An arginine on a target helix offers a positive charge at one side of this binding site, close to a patch of leucine, isoleucine and phenylalanine side chains. The target is a DUF3368 domain-containing protein from Thermoprotei, possibly represented here by a single domain, and the binder is a helical minibinder of 78 residues.

Target sequence: MRRAVVNSSPLIYLSKIHALHLLTRVFDEVLIPQAVYGEVVSRGLERGYRDAVRVKEAVERGEILVQDAPQREVERILRNFPELDPGEAEVLALALRLGATVVVDERAARLAARSLGLEPHGTLYILIAATKRKVIDAEEALKMLDKLVNENFRVSAEVLRKARAELEALVKEG

Starting binder sequence: DLNPTEEEADKAFEVSAKFSEDFVEKHGYTPEAMRKEFKKQLAKSKYTKRQKRVYLKAMNPVFEILGLPPIKSSEVVQ

In the starting model, the binder's first helix lies against target Arg114 and Ser115, while its third helix covers target Asn80, Leu116 and their neighbors. All structures and binding effects are computed, and confirming them would take experiments. Each mutant is made from, and compared with, the best design so far, called the working design.

## Mutant 1: positions 17 and 21

With glutamate in place of Ala17 and aspartate in place of Glu21, predicted affinity falls sharply. In the starting binder, Ala17 packs against target Arg114 and Glu21 forms a salt bridge with it. The mutant yields no reliable bound structure. Glutamate may crowd the arginine, or the shorter aspartate may fail to reach it, but the two effects cannot be separated.

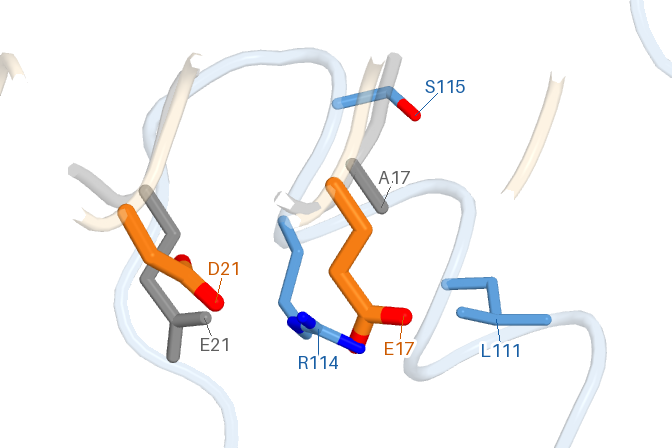
Glu17 and Asp21, laid onto the earlier pose near target Leu111, Arg114 and Ser115, with old side chains gray, new ones orange and target residues blue. The close-ups each come from a single predicted structure, whose polar contacts are dashed; only those that persist from model to model count as bonds in the text.

## Mutant 2: position 29

Tryptophan in place of Tyr29 makes the binder much less likely to bind, by the model. The tyrosine, in a binder loop, rests on target Gly117. Tryptophan keeps that contact and adds a hydrogen bond to the backbone of target Leu116, so the contacts do not explain the loss. The larger ring may be hard to accommodate. The starting binder remains the working design.

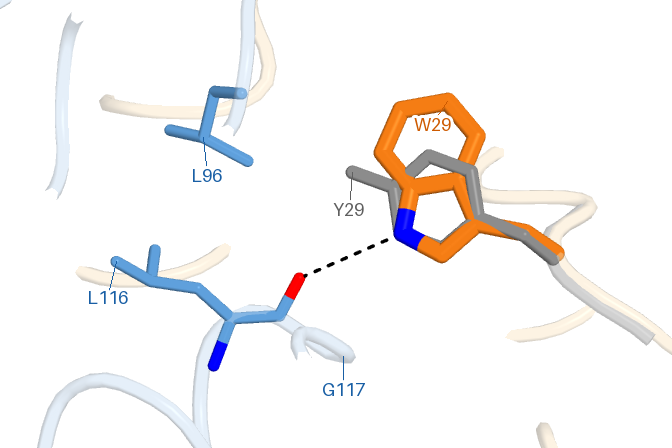
Tryptophan in place of Tyr29, with target Leu96, Leu116 and Gly117.

## Mutant 3: position 11

Glutamate in place of Lys11 raises predicted affinity. Neither side chain makes a lasting contact with the target from this position in the first helix. Nearby, however, binder Glu14, initially paired with target Arg107, gains a salt bridge to target Arg114. Reversing the charge plausibly suits the helix to this arginine-bearing surface. Glu11 enters the working design.

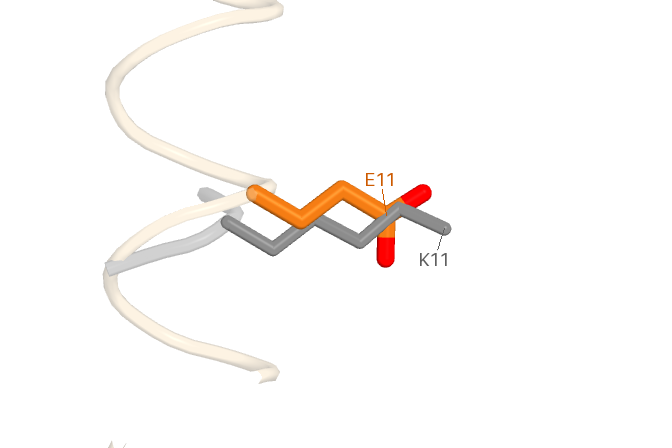
Glutamate in place of Lys11, with no target residue near enough to be drawn.

## Mutant 4: position 64

Predicted binding is improved by asparagine in place of Glu64. From the third helix, the glutamate forms a salt bridge with target Arg79 and a hydrogen bond with target Asn80. Asparagine gives up the salt bridge, keeps the hydrogen bond and also packs against Asn80. A close fit between two amides may be worth more here than an ion pair, which must compete with water. Asn64 is carried forward.

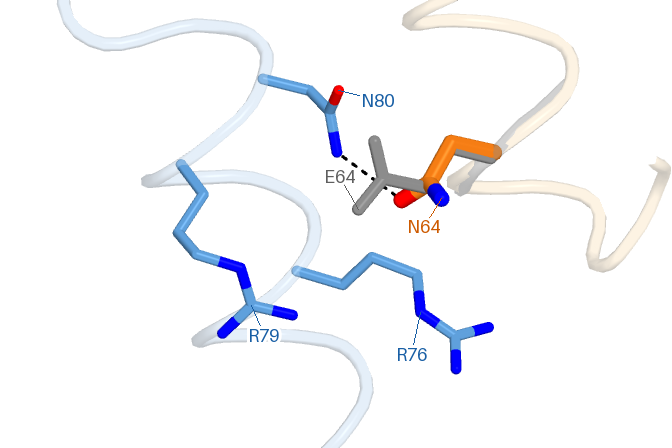
Asparagine in place of Glu64, with target Arg76, Arg79 and Asn80.

## Mutant 5: positions 16 and 65

Valine in place of Ser16, together with valine in place of Ile65, has a positive predicted effect. Residue 16 only grazes target Ser115, before and after. Val65, though smaller than isoleucine, retains the packing against target Arg76, Ile77, Asn80, Phe81 and Leu116. Binder Phe13 meanwhile loses its packing on target Phe81, Leu111 and Ala112. The contacts offer no clear reason for the gain, and neither mutation can be credited alone. Both join the working design.

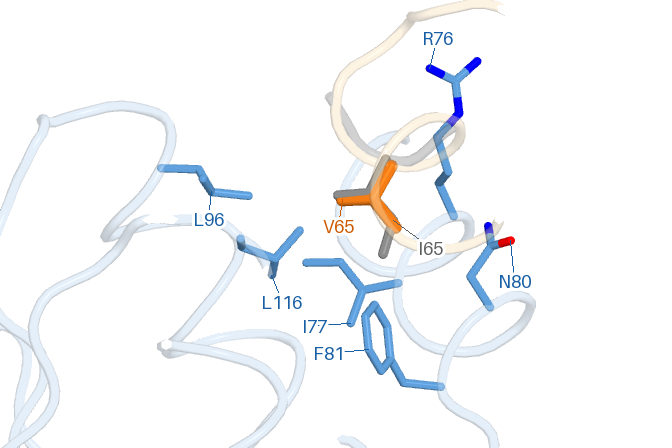
Valine in place of Ile65, with target Arg76, Ile77, Asn80, Phe81, Leu96 and Leu116.

## Mutant 6: position 34

With tyrosine in place of Met34, predicted affinity is far lower. The methionine, on the second helix, makes only slight contact with target Ser115, whereas tyrosine forms a hydrogen bond to that residue's backbone. The new bond evidently does not compensate, perhaps because a rigid ring fits poorly in the space a flexible chain occupied. Met34 stays.

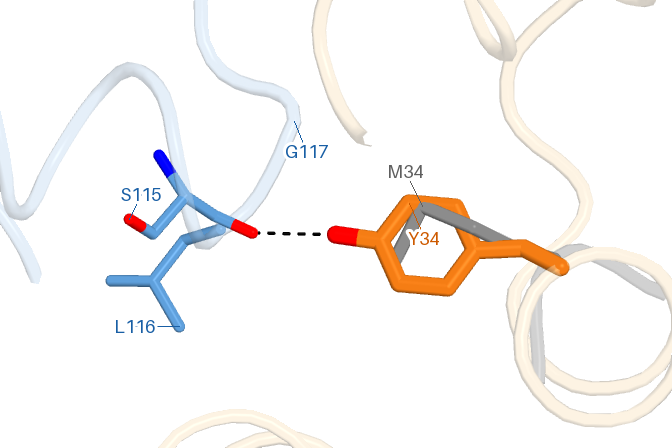
Tyrosine in place of Met34, with target Ser115, Leu116 and Gly117.

## Mutant 7: positions 29 and 61

Phenylalanine in place of Tyr29 and glycine in place of Pro61 leave predicted binding essentially unchanged. In the working design, Tyr29 now hydrogen-bonds to the backbone of target Leu116. Phenylalanine loses that bond but still covers target Gly117 and also packs on target Leu96. Glycine gives up most of the proline's contact with target Asn80. Elsewhere, binder Phe13 meets target Phe81 and binder Leu66 meets target Leu96. Added nonpolar packing may offset the losses. Neither mutation is adopted.

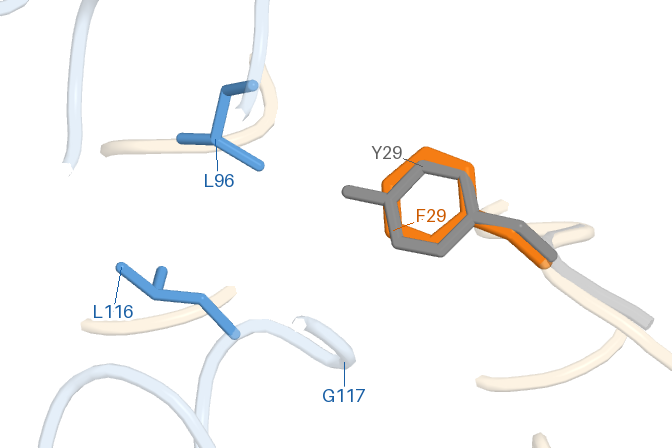
Phenylalanine in place of Tyr29, with target Leu96, Leu116 and Gly117.

## Mutant 8: position 14

Serine in place of Glu14 reduces predicted binding. The salt bridge to target Arg114 disappears, leaving only a glancing contact with target Arg107. Serine is short and uncharged, so the result suggests that this position needs the reach or charge of glutamate, which is retained.

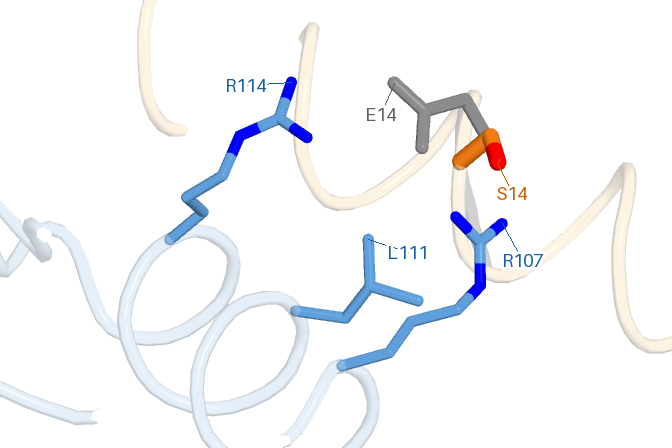
Serine in place of Glu14, with target Arg107, Leu111 and Arg114.

## Mutant 9: positions 66 and 67

Predicted affinity falls with tryptophan in place of Leu66 and tyrosine in place of Gly67. Tryptophan packs on target Leu116, as leucine does. In the following loop, where glycine only brushes target Arg76, tyrosine packs on target Arg72 and Arg76 and hydrogen-bonds to target Arg72 and Glu73. Despite this wider footprint, the tryptophan may be too bulky, or the loop may need glycine's backbone freedom. Both mutations are dropped.

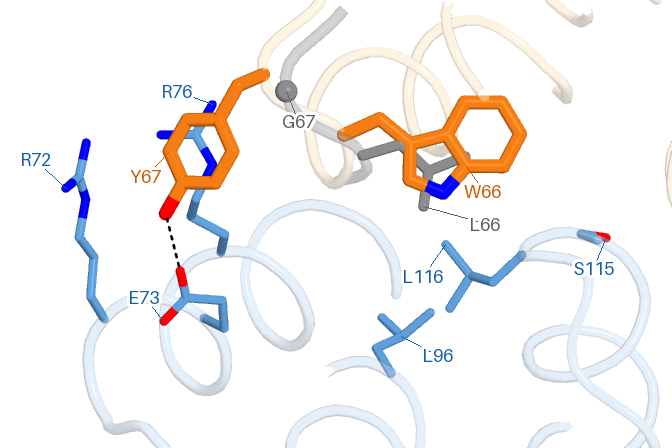
Tryptophan in place of Leu66 and tyrosine in place of Gly67, with target Arg72, Glu73, Arg76, Leu96, Ser115 and Leu116.

## Mutant 10: position 20

Glutamine in place of Ser20 has a strongly negative predicted effect. Both residues pack on target Ser115 and hydrogen-bond to its backbone, and glutamine also reaches target Gly117. Binder Val16 now packs on Ser115, while binder Leu66 shifts from target Leu116 to Leu96. These changes suggest that the longer side chain disturbs the seating of the binder's helices. Ser20 is kept.

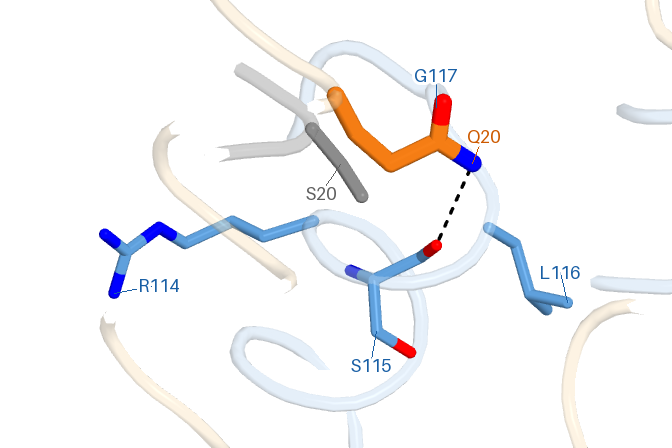
Glutamine in place of Ser20, with target Arg114, Ser115, Leu116 and Gly117.

## Mutant 11: position 61

On its own, glycine in place of Pro61 leaves predicted affinity about level. Packing against target Asn80 again dwindles to a light touch. Binder Val65 loses target Phe81, but binder Phe13 picks it up, and binder Glu21 gains packing on target Arg114. The proline's contact appears dispensable, and comparison with mutant 7 implies that phenylalanine at position 29 is also roughly neutral. The working design keeps Pro61.

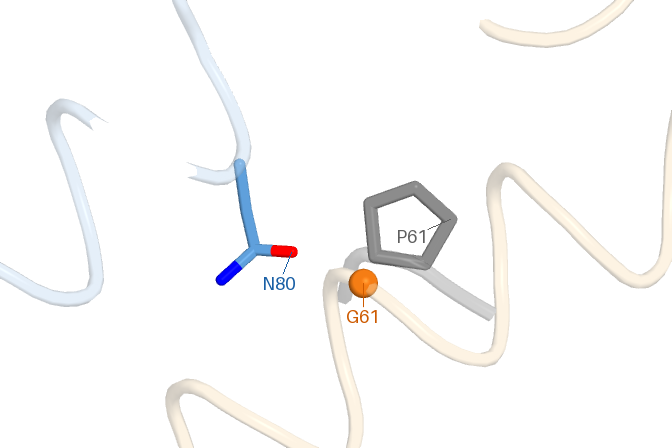
Glycine in place of Pro61, with target Asn80.

## Mutant 12: position 17

Valine in place of Ala17 lowers predicted affinity substantially. Valine packs on target Ser115 as well as Arg114. Binder Phe13 gains packing on target Leu111 and Ser115, and binder Glu21 on Arg114, but binder Glu14 loses its salt bridge to that arginine. The branched side chain probably displaces Arg114. Crowding would also fit mutant 1, which likewise enlarges this position. Alanine remains.

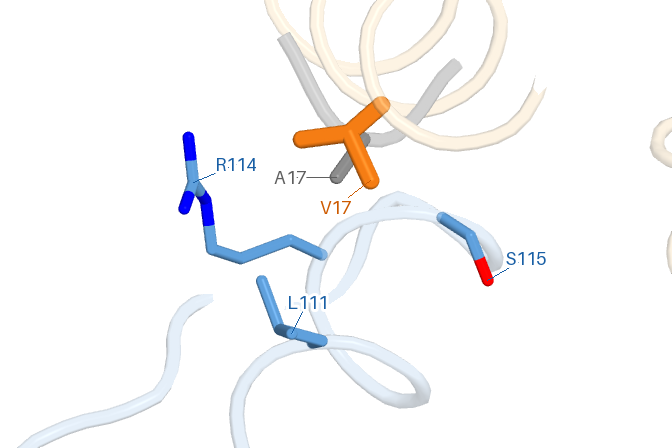
Valine in place of Ala17, with target Leu111, Arg114 and Ser115.

## Mutant 13: position 34

By the model, the binder is less likely to bind with valine in place of Met34. The light contact with target Ser115 is lost. Since both valine and tyrosine fare worse, methionine's long, flexible chain may fill this space particularly well, possibly supporting the binder's own fold. The mutation is not kept.

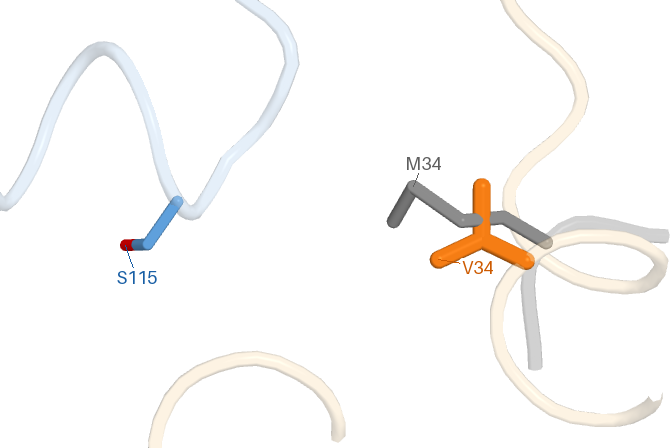
Valine in place of Met34, with target Ser115.

## Mutant 14: positions 14 and 62

Asparagine in place of Glu14, combined with glutamate in place of Val62, greatly reduces predicted binding. In the working design, Glu14 pairs with target Arg114, and Val62 packs on target Phe81, Ser115 and Leu116. The model cannot place the mutant on the target with confidence. Removing a paired charge and introducing one into a largely nonpolar patch could both be costly, though their shares are unknown. Neither is carried forward.

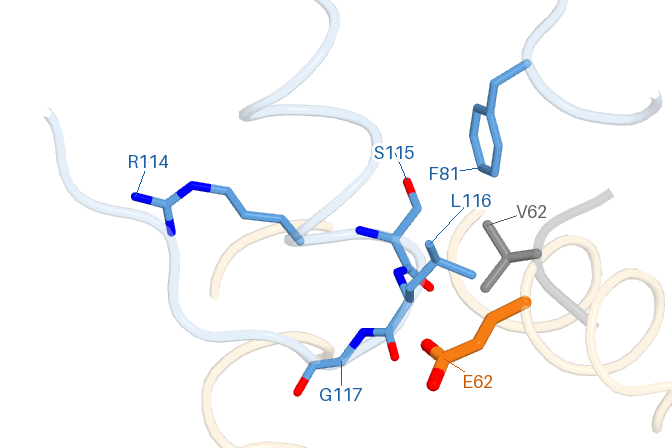
Glutamate in place of Val62, with target Phe81, Arg114, Ser115, Leu116 and Gly117.

## Mutant 15: position 18

With glycine in place of Lys18, predicted affinity drops steeply. The lysine makes only marginal contact with target Arg114, yet no dependable complex is predicted without it. Glycine tends to destabilize helices, so it may loosen the segment that presents binder Glu14, Ala17 and Glu21. Lys18 is retained.

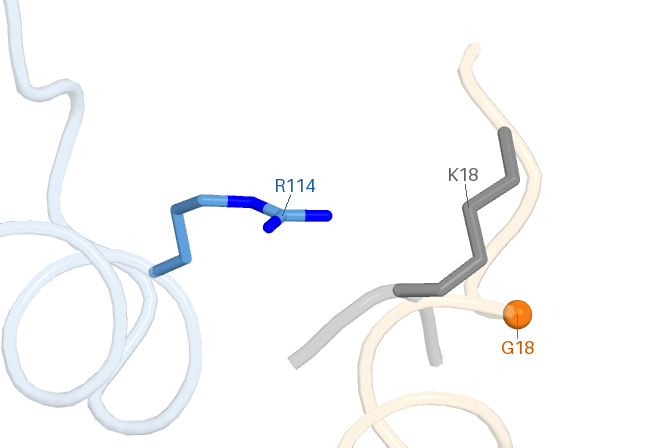
Glycine in place of Lys18, laid onto the earlier pose beside target Arg114.

## Mutant 16: position 13

Tyrosine in place of Phe13 has no appreciable predicted effect. Either ring just skims target Leu111, and the added hydroxyl finds no partner on the target. The working design is unchanged.

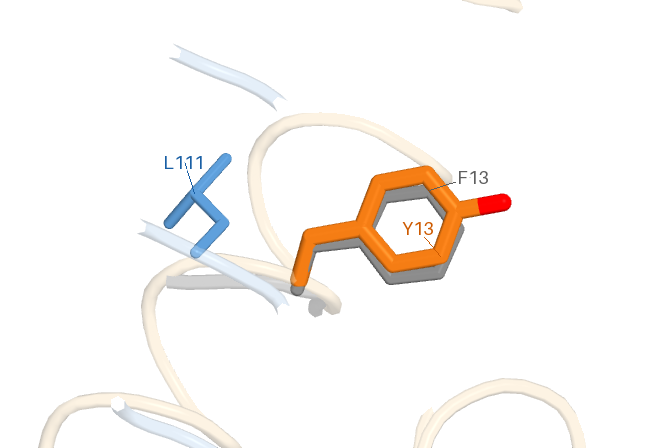
Tyrosine in place of Phe13, with target Leu111.

## The final design

The best design overall is mutant 5, which carries glutamate in place of Lys11, valine in place of Ser16, asparagine in place of Glu64 and valine in place of Ile65. Its predicted affinity is far higher than that of the starting binder, and its interface is modelled with confidence.

Final binder sequence: DLNPTEEEADEAFEVVAKFSEDFVEKHGYTPEAMRKEFKKQLAKSKYTKRQKRVYLKAMNPVFNVLGLPPIKSSEVVQ

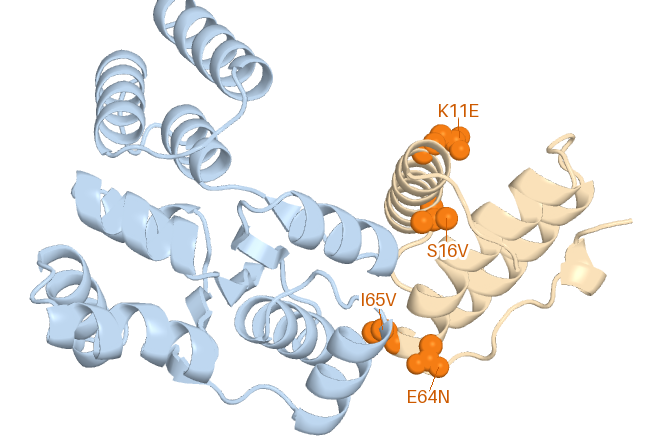
The final complex, with the target pale blue, the binder pale orange and side chains that differ from the start as orange spheres.

## What the predictions favor

Around target Arg114, the predictions favor glutamates at binder positions 14 and 21, with a small alanine between them at 17. Glutamate is also preferred to lysine at 11, outside the direct interface. A compact serine at 20 bonds to the backbone of target Ser115, while binder Val24 and a tyrosine or phenylalanine at 29 cover target Gly117.

On the patch around target Ile77, Phe81 and Leu116, the favored design places modest aliphatic side chains: binder Val62, Val65 and Leu66. Beside them, a neutral amide at 64 suits target Asn80. Binder positions 13 and 61 tolerate the replacements tried.

The predictions argue against larger side chains at 17 and 20, tryptophan at 29, loss of the acid at 14, glycine at 18, and tyrosine or valine in place of Met34. A charge at 62 and aromatic bulk at 66 and 67 are also suspect, although these appear only in paired mutations. Extra contacts are a poor guide on this surface, where several mutants gain hydrogen bonds or packing and still lose predicted affinity.